# Reading side-chain changes in a nanobody against acyl carrier protein

The target is the acyl carrier protein of Pseudoxanthomonas.

Target sequence: MPQKQQIKEFILQNFLFSDDPSAVGDQDSLIQGGIIDSTGIHELVFFLEDAFKLQIAAEEMTPANFDTIQTVDAFVSRKLAVAV

Starting nanobody, numbered sequentially rather than by an antibody scheme: DVQLVESGGGLVQPGGSLRLSCAASGFTSSIIAMGWFRQAPGKEREFIGAIDLKSGRLFYAVSVKGRFTISRDNSKNTLYLQMNSLRPEDTAVYYCAAIVRNIERRRIKRYWGQGTLVTVSS

In silico complex, binder last:
């Protein structure tokens, strides 16, 4: 499964209660609208660490990294590039 | 843009049943999902269940699966929560929520109702 698609499906199911990819855009803000709060960021981080075998520091748990599907996907890609 | 009004809360004995309603108004065509949350005194708000308004797929928290049923009336933009086999630990303020997508603003937002109190006590 492609990386962004896997991230999008988790967000759809766990925060948006949908299985329709058209229900959310990749650049839609998730934090400002209250879809992902501080607890939600930790849930998303747990998923990302498990799914992509990453370690994410507390300092990295910021809106800049997690506000949209696109920025989460870019963050994961940066983490994977360093880990290799 | 969207207003949610819950009703139907009240006092009920253990083992009893209650049906909550949530009327949605405003720009309801942009709602992609609706759901129910609850908050007991001294606790964080807890997810109960939701419905994807396009597919009709239902989601339930494990704690209420088999006892609570979500349904809707599309002609009235109303979401229902049927609560059966109620227990004292179900005592909480129950909140309706709607997830609304604004494509032009690239935003997705959760709207909350004001809540309705359910007390389960003998």

All structures and binding effects described here are predicted by computation, and none has been measured.

## 1. Ala50Asp and Arg106Leu

In the starting binder, our first baseline, Ala50 in CDR2 rests against target Phe17. Arg106 in CDR3 hydrogen-bonds to target Gln27 and pairs backbones with Ser29. Do Ala50Asp and Arg106Leu give the target a stronger partner?

Result: No, a far weaker one is predicted, with no reliable bound arrangement. Burying a charge beside an aromatic ring may be costly, but either change could be responsible.

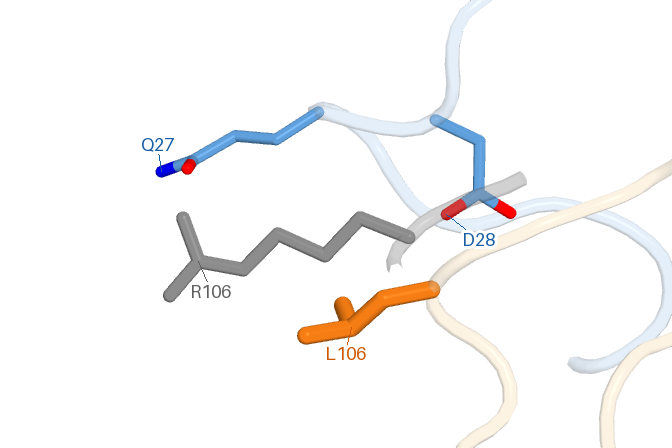
Arg106Leu near target Gln27 and Asp28, with the old side chain gray, the new one orange and target residues blue. Throughout, dashed lines are the polar contacts of just the one model drawn; the description keeps to bonds found in a majority of the models.

## 2. Ala33Leu

Binder Ala33 in CDR1 only grazes target Leu16 and Phe17. Would the Ala33Leu mutant be preferred over the baseline?

Result: No, the baseline is predicted to bind better. Leucine reaches target Phe17, but binder Ala50 loses its contact with that ring, suggesting that the added bulk displaces a neighbor.

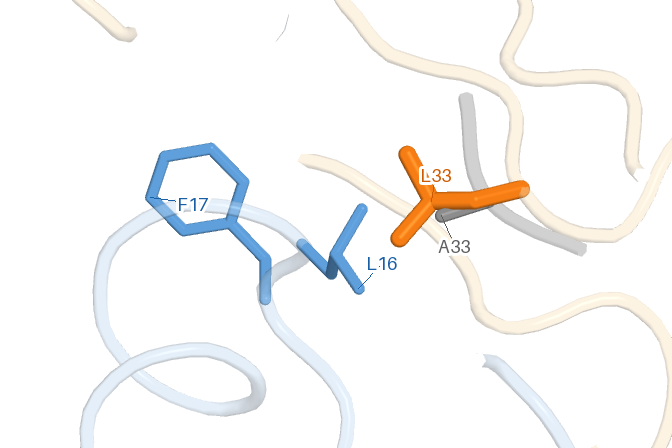
Ala33Leu beside target Leu16 and Phe17.

## 3. Lys54Arg and Ile108Val

Binder Lys54 in CDR2 forms a salt bridge with target Asp20, while Ile108 in CDR3 touches target Leu16 and Ile35. Do Lys54Arg and Ile108Val make the binder less effective?

Result: No, it is predicted to be about equally effective, and the baseline stays. Arginine keeps the bridge and hydrogen-bonds to target Ser22. Valine meets target Val24, Asp28, Leu30 and Ile35 and pairs backbones with Ser29. New contacts need not bring a net gain.

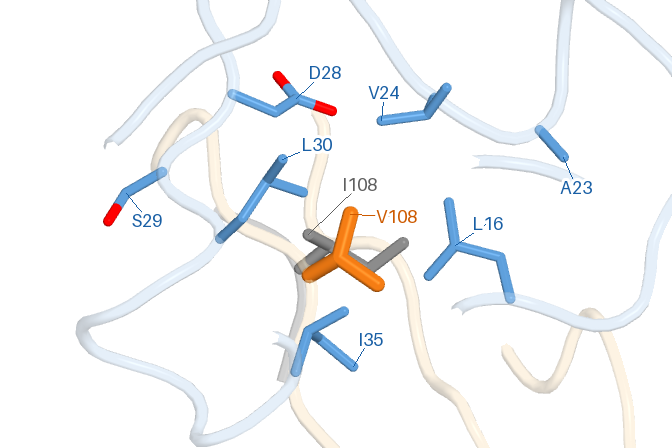
Ile108Val among target Leu16, Val24, Leu30 and Ile35.

## 4. Ala50Arg

The methyl group of binder Ala50 lies against target Phe17. Is Ala50Arg likely to reinforce the interaction?

Result: No, it is expected to undermine it severely. No dependable complex emerges, probably because a long, charged side chain cannot fit beside the ring.

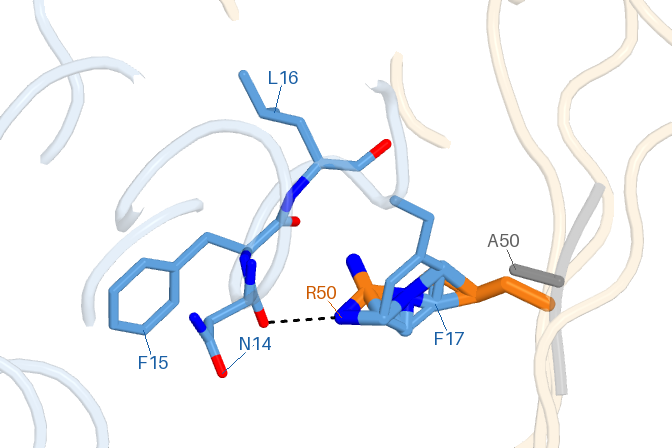
Ala50Arg near target Phe15, Leu16 and Phe17.

## 5. Arg57Asn and Arg101His

Binder Arg57 in CDR2 forms a salt bridge with target Asp19. Arg101 in CDR3 forms another with target Asp28, hydrogen-bonds to the Ser22 backbone and touches Ala23 and Val24. Would ordering Arg57Asn with Arg101His give you a better binder?

Result: No, a roughly equivalent one is predicted, so neither change is kept. Both salt bridges become hydrogen bonds, and histidine bonds to the backbone of target Ala23 while still touching Ala23 and Val24. Neutral polar contacts apparently suffice here.

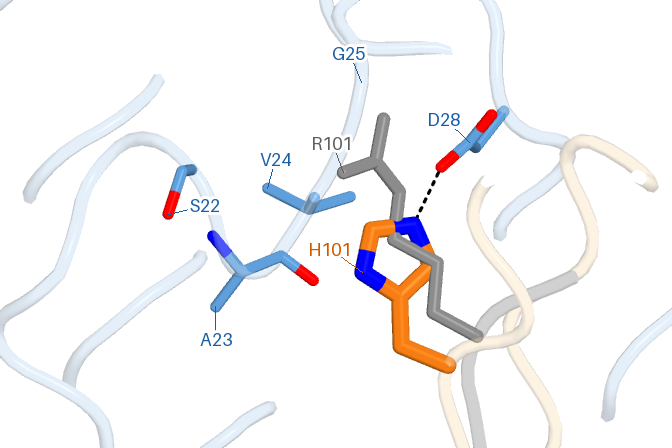
Arg101His beside target Ser22, Ala23, Val24 and Asp28.

## 6. Arg110Ile

Binder Arg110 in CDR3 hydrogen-bonds to the backbone of target Phe15 and pairs backbones with Gly33. Does Arg110Ile give the target a stronger partner?

Result: Yes, a much stronger one is predicted, and it becomes the baseline. Isoleucine gives up the bond to target Phe15, keeps the Gly33 pairing and settles against Gly34. Binder Ile108 also gains a backbone bond to target Ser29. A compact nonpolar side chain may seat CDR3 better along this glycine-containing loop.

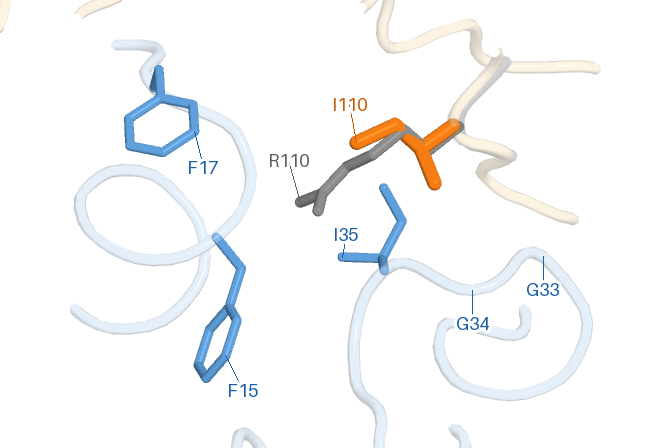
Arg110Ile near target Phe15, Gly33, Gly34 and Ile35.

## 7. Ile99Leu

Binder Ile99 in CDR3 sits against target Leu16, Phe17 and Ile35. Would the Ile99Leu mutant be preferred for engaging the target?

Result: No, the baseline is predicted to bind far better. Leucine touches the same residues, but binder Ile32 loses target Ala23 and binder Ile108 loses target Leu30, while other contacts form. Moving the side chain's branch point may shift how the surfaces meet.

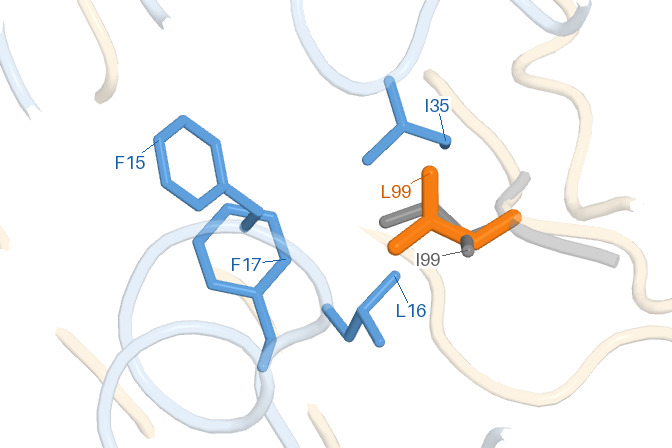
Ile99Leu against target Leu16, Phe17 and Ile35.

## 8. Ala33Ser

Binder Ala33 makes only glancing contact with target Leu16 and Phe17. Does Ala33Ser render the binder less effective?

Result: No, it is predicted to be more effective, and the change joins the baseline. Serine hydrogen-bonds to the backbone of target Leu16 and touches Phe17. Its hydroxyl probably satisfies a backbone polar group without the crowding that leucine seemed to cause.

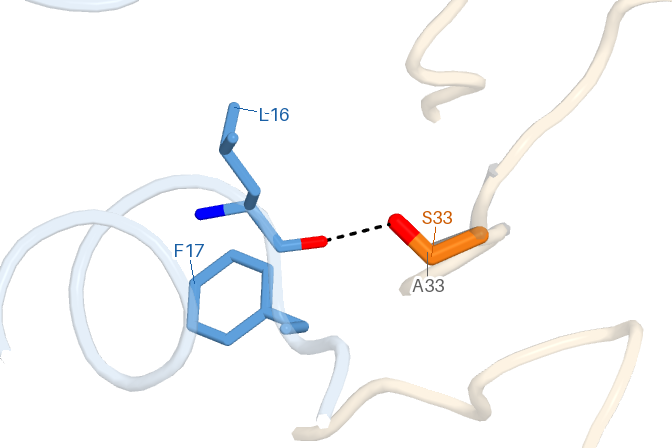
Ala33Ser beside target Leu16 and Phe17.

## 9. Ile99Leu alongside Ser33

With Ser33 in the binder, Ile99 still contacts target Leu16, Phe17 and Ile35. Is Ile99Leu likely to reinforce the interaction in this setting?

Result: No, the modelled interaction weakens. This time leucine loses target Phe17. Its poorer showing in both backgrounds suggests that this hydrophobic patch selects for isoleucine's shape.

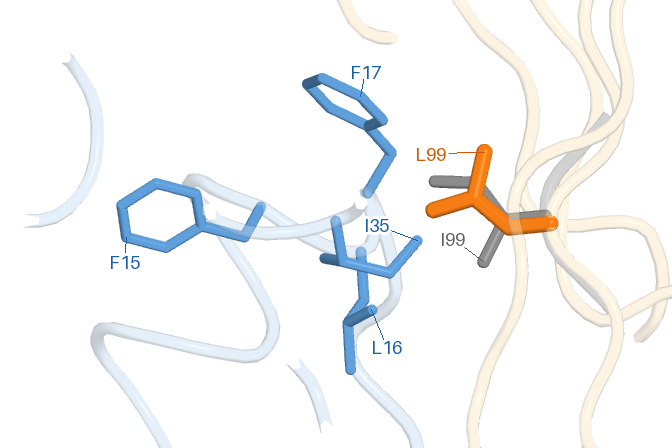
Ile99Leu near target Phe15, Leu16, Phe17 and Ile35.

## 10. Ser33Phe

Binder Ser33 bonds to the backbone of target Leu16 and lies against Phe17. Would ordering Ser33Phe get you a better binder?

Result: No, a far worse one is predicted, with no convincing placement on the target. Phenylalanine removes the hydroxyl and probably overfills the space, in line with the earlier leucine mutant at this position.

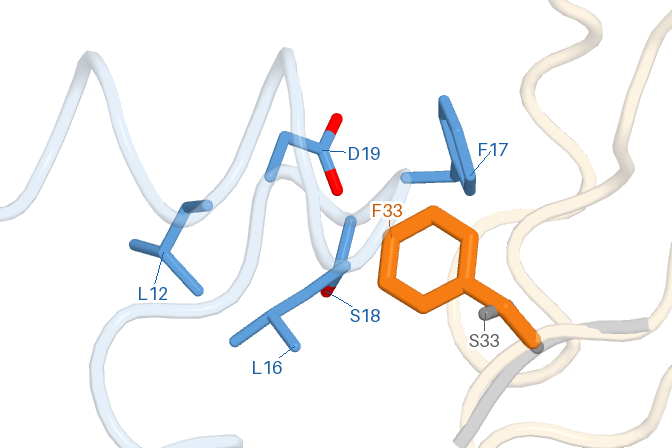
Ser33Phe, laid onto the baseline's pose, near target Leu16, Phe17 and Ser18.

## 11. Ile108His

Binder Ile108 now touches target Val24, Asp28, Leu30 and Ile35 and pairs backbones with Ser29. Does Ile108His offer the target a stronger partner?

Result: No, a comparable one is predicted, and isoleucine stays. Histidine reaches target Leu16 and bonds to the Ala23 backbone, but loses Leu30 and Ser29. Binder Lys109 and Ile110 also let go of the target's Gly33 and Gly34 stretch. The gains and losses may cancel.

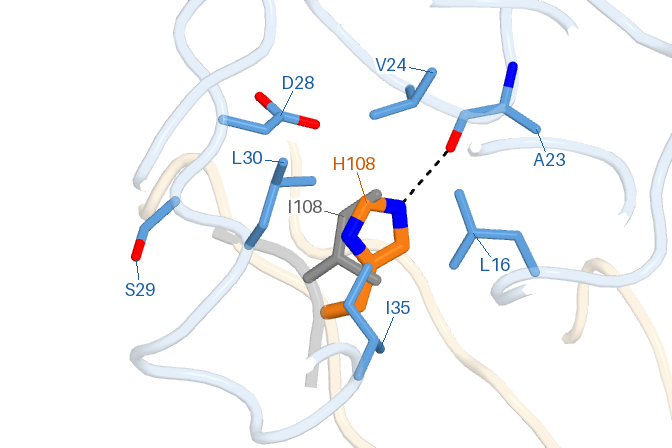
Ile108His among target Leu16, Ala23, Val24, Asp28 and Ile35.

## 12. Ala50Ile and Ile108Leu

Binder Ala50 meets target Phe17, and binder Ile108 meets target Val24, Asp28, Leu30 and Ile35. Would a mutant with Ala50Ile and Ile108Leu be preferred?

Result: No, computed binding favors the baseline. Ile50 still touches target Phe17, but binder Ser33 no longer does, and Leu108 trades target Leu30 for Leu16. Crowding around the ring is plausible, although the two effects cannot be separated.

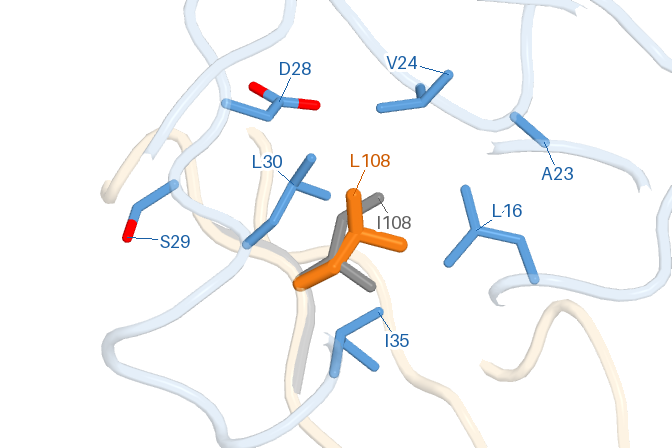
Ile108Leu among target Leu16, Val24, Leu30 and Ile35.

## 13. Leu53Val and Arg107Ile

Binder Leu53 in CDR2 has no persistent target contact, and Arg107 in CDR3 merely brushes target Asp28 and Ser29. Do Leu53Val and Arg107Ile make the binder less effective?

Result: No, predicted binding improves, and both changes enter the baseline. Val53 still lacks a lasting contact, while Ile107 adds only faint ones with target Gln32 and Gly33. The contacts do not explain the gain or show which change supplies it.

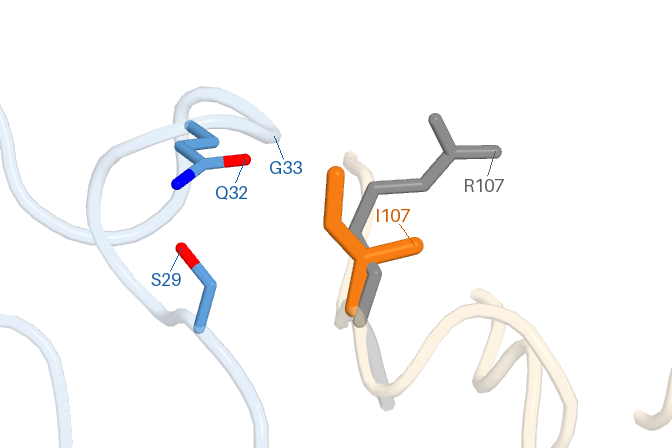
Arg107Ile near target Ser29, Gln32 and Gly33.

## 14. Phe59Tyr

Binder Phe59 in CDR2 leans on target Phe17 and Ser18. Is Phe59Tyr likely to reinforce the interaction?

Result: No, it is expected to leave it much as it is, so phenylalanine stays. Tyrosine keeps target Phe17 and hydrogen-bonds to the Ser18 backbone. That bond may only repay the cost of taking its hydroxyl out of water.

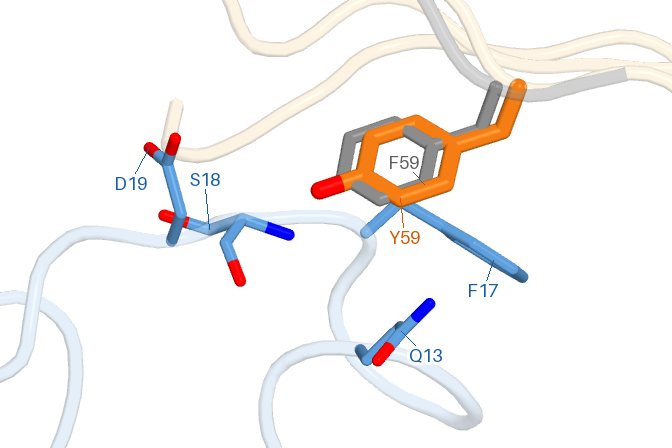
Phe59Tyr beside target Phe17 and Ser18.

## 15. Ile107Thr

Binder Ile107 lightly skims target Asp28, Ser29, Gln32 and Gly33. Would ordering Ile107Thr give you a better binder?

Result: No, a worse one is predicted. Threonine retains only the faint contacts with target Asp28 and Ser29. This lone change suggests that position 107 favors a nonpolar side chain, though such slight contacts leave the reason uncertain.

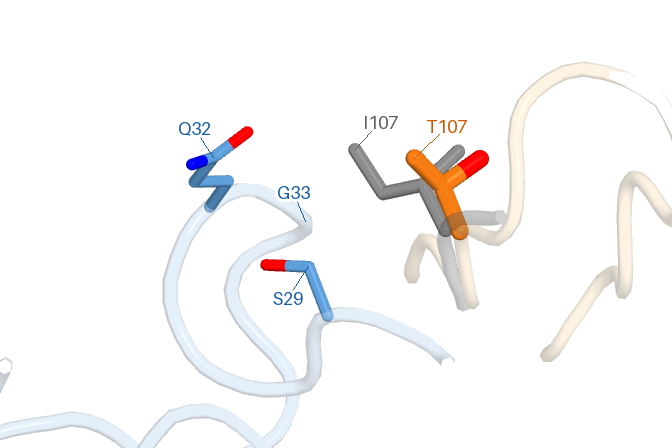
Ile107Thr near target Ser29, Gln32 and Gly33.

## 16. Arg101Tyr

Binder Arg101 forms a salt bridge with target Asp28, bonds to the Ser22 backbone and touches Val24. Does Arg101Tyr give the target a stronger partner?

Result: No, a much weaker one is predicted. Tyrosine touches and hydrogen-bonds to target Asp28 but leaves Ser22 and Val24. The earlier histidine mutant also lacked the salt bridge, so losing hold of this neighboring stretch is the likelier cause.

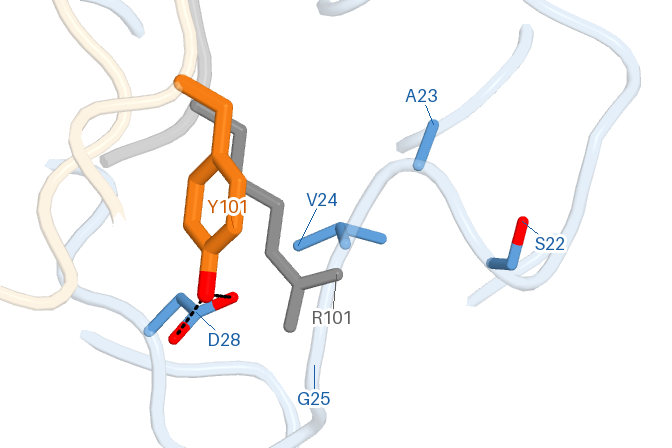
Arg101Tyr beside target Ser22, Val24 and Asp28.

## 17. Ile108Trp

Binder Ile108 nestles among target Val24, Asp28, Leu30 and Ile35, its backbone bonded to Ser29. Would the Ile108Trp mutant be preferred over the baseline?

Result: No, the baseline is predicted to bind far better. Tryptophan adds target Leu16 and a bond to the Ala23 backbone while losing the Ser29 pairing. Histidine does likewise without a penalty, so tryptophan's greater bulk is the probable difficulty.

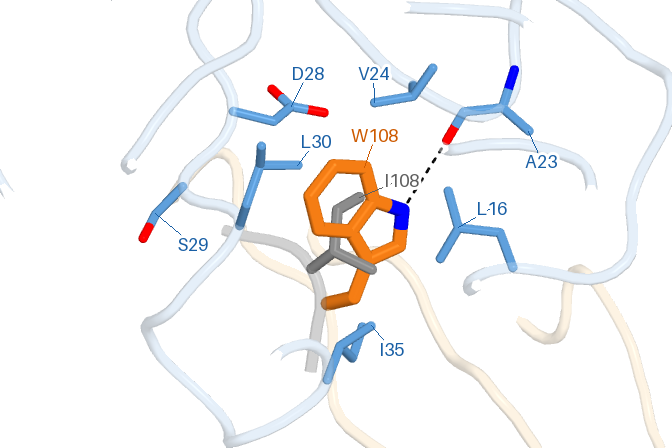
Ile108Trp among target Leu16, Ala23, Ser29, Leu30 and Ile35.

## What this target wants from a binder

The best design of the series carries Ala33Ser, Leu53Val, Arg107Ile and Arg110Ile. It is predicted to bind far better than the start, and its interface is modelled with confidence.

Final sequence: DVQLVESGGGLVQPGGSLRLSCAASGFTSSIISMGWFRQAPGKEREFIGAIDVKSGRLFYAVSVKGRFTISRDNSKNTLYLQMNSLRPEDTAVYYCAAIVRNIERRIIKIYWGQGTLVTVSS

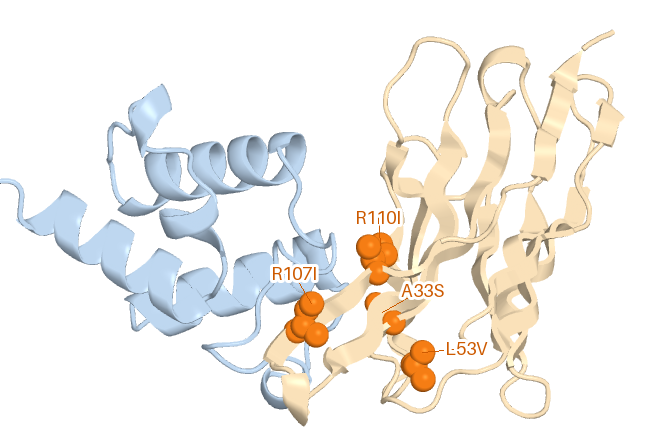
The whole final complex, with the target pale blue, the binder pale orange and side chains that differ from the start as orange spheres.

The predictions favor a close fit around target Phe17, supplied by binder Ser33, Phe47, Ala50, Phe59 and Ile99. Position 33 does best with a small hydrogen-bonding side chain, position 50 with alanine, and position 99 with isoleucine over leucine. Position 59 accepts phenylalanine or tyrosine.

Along the target loop from Asp28 to Ile35, they favor isoleucine at binder positions 107 and 110 and a moderately sized residue at 108. Binder position 101 appears to need a polar side chain that reaches both target Asp28 and the Ser22 to Val24 stretch. Binder Lys54 and Arg57 pair with target Asp20 and Asp19, and the paired changes suggest some latitude there.

The predictions argue against bulk at binder position 33, large or charged residues at 50, tyrosine at 101, threonine at 107 and tryptophan at 108, even where a larger side chain offers new contacts.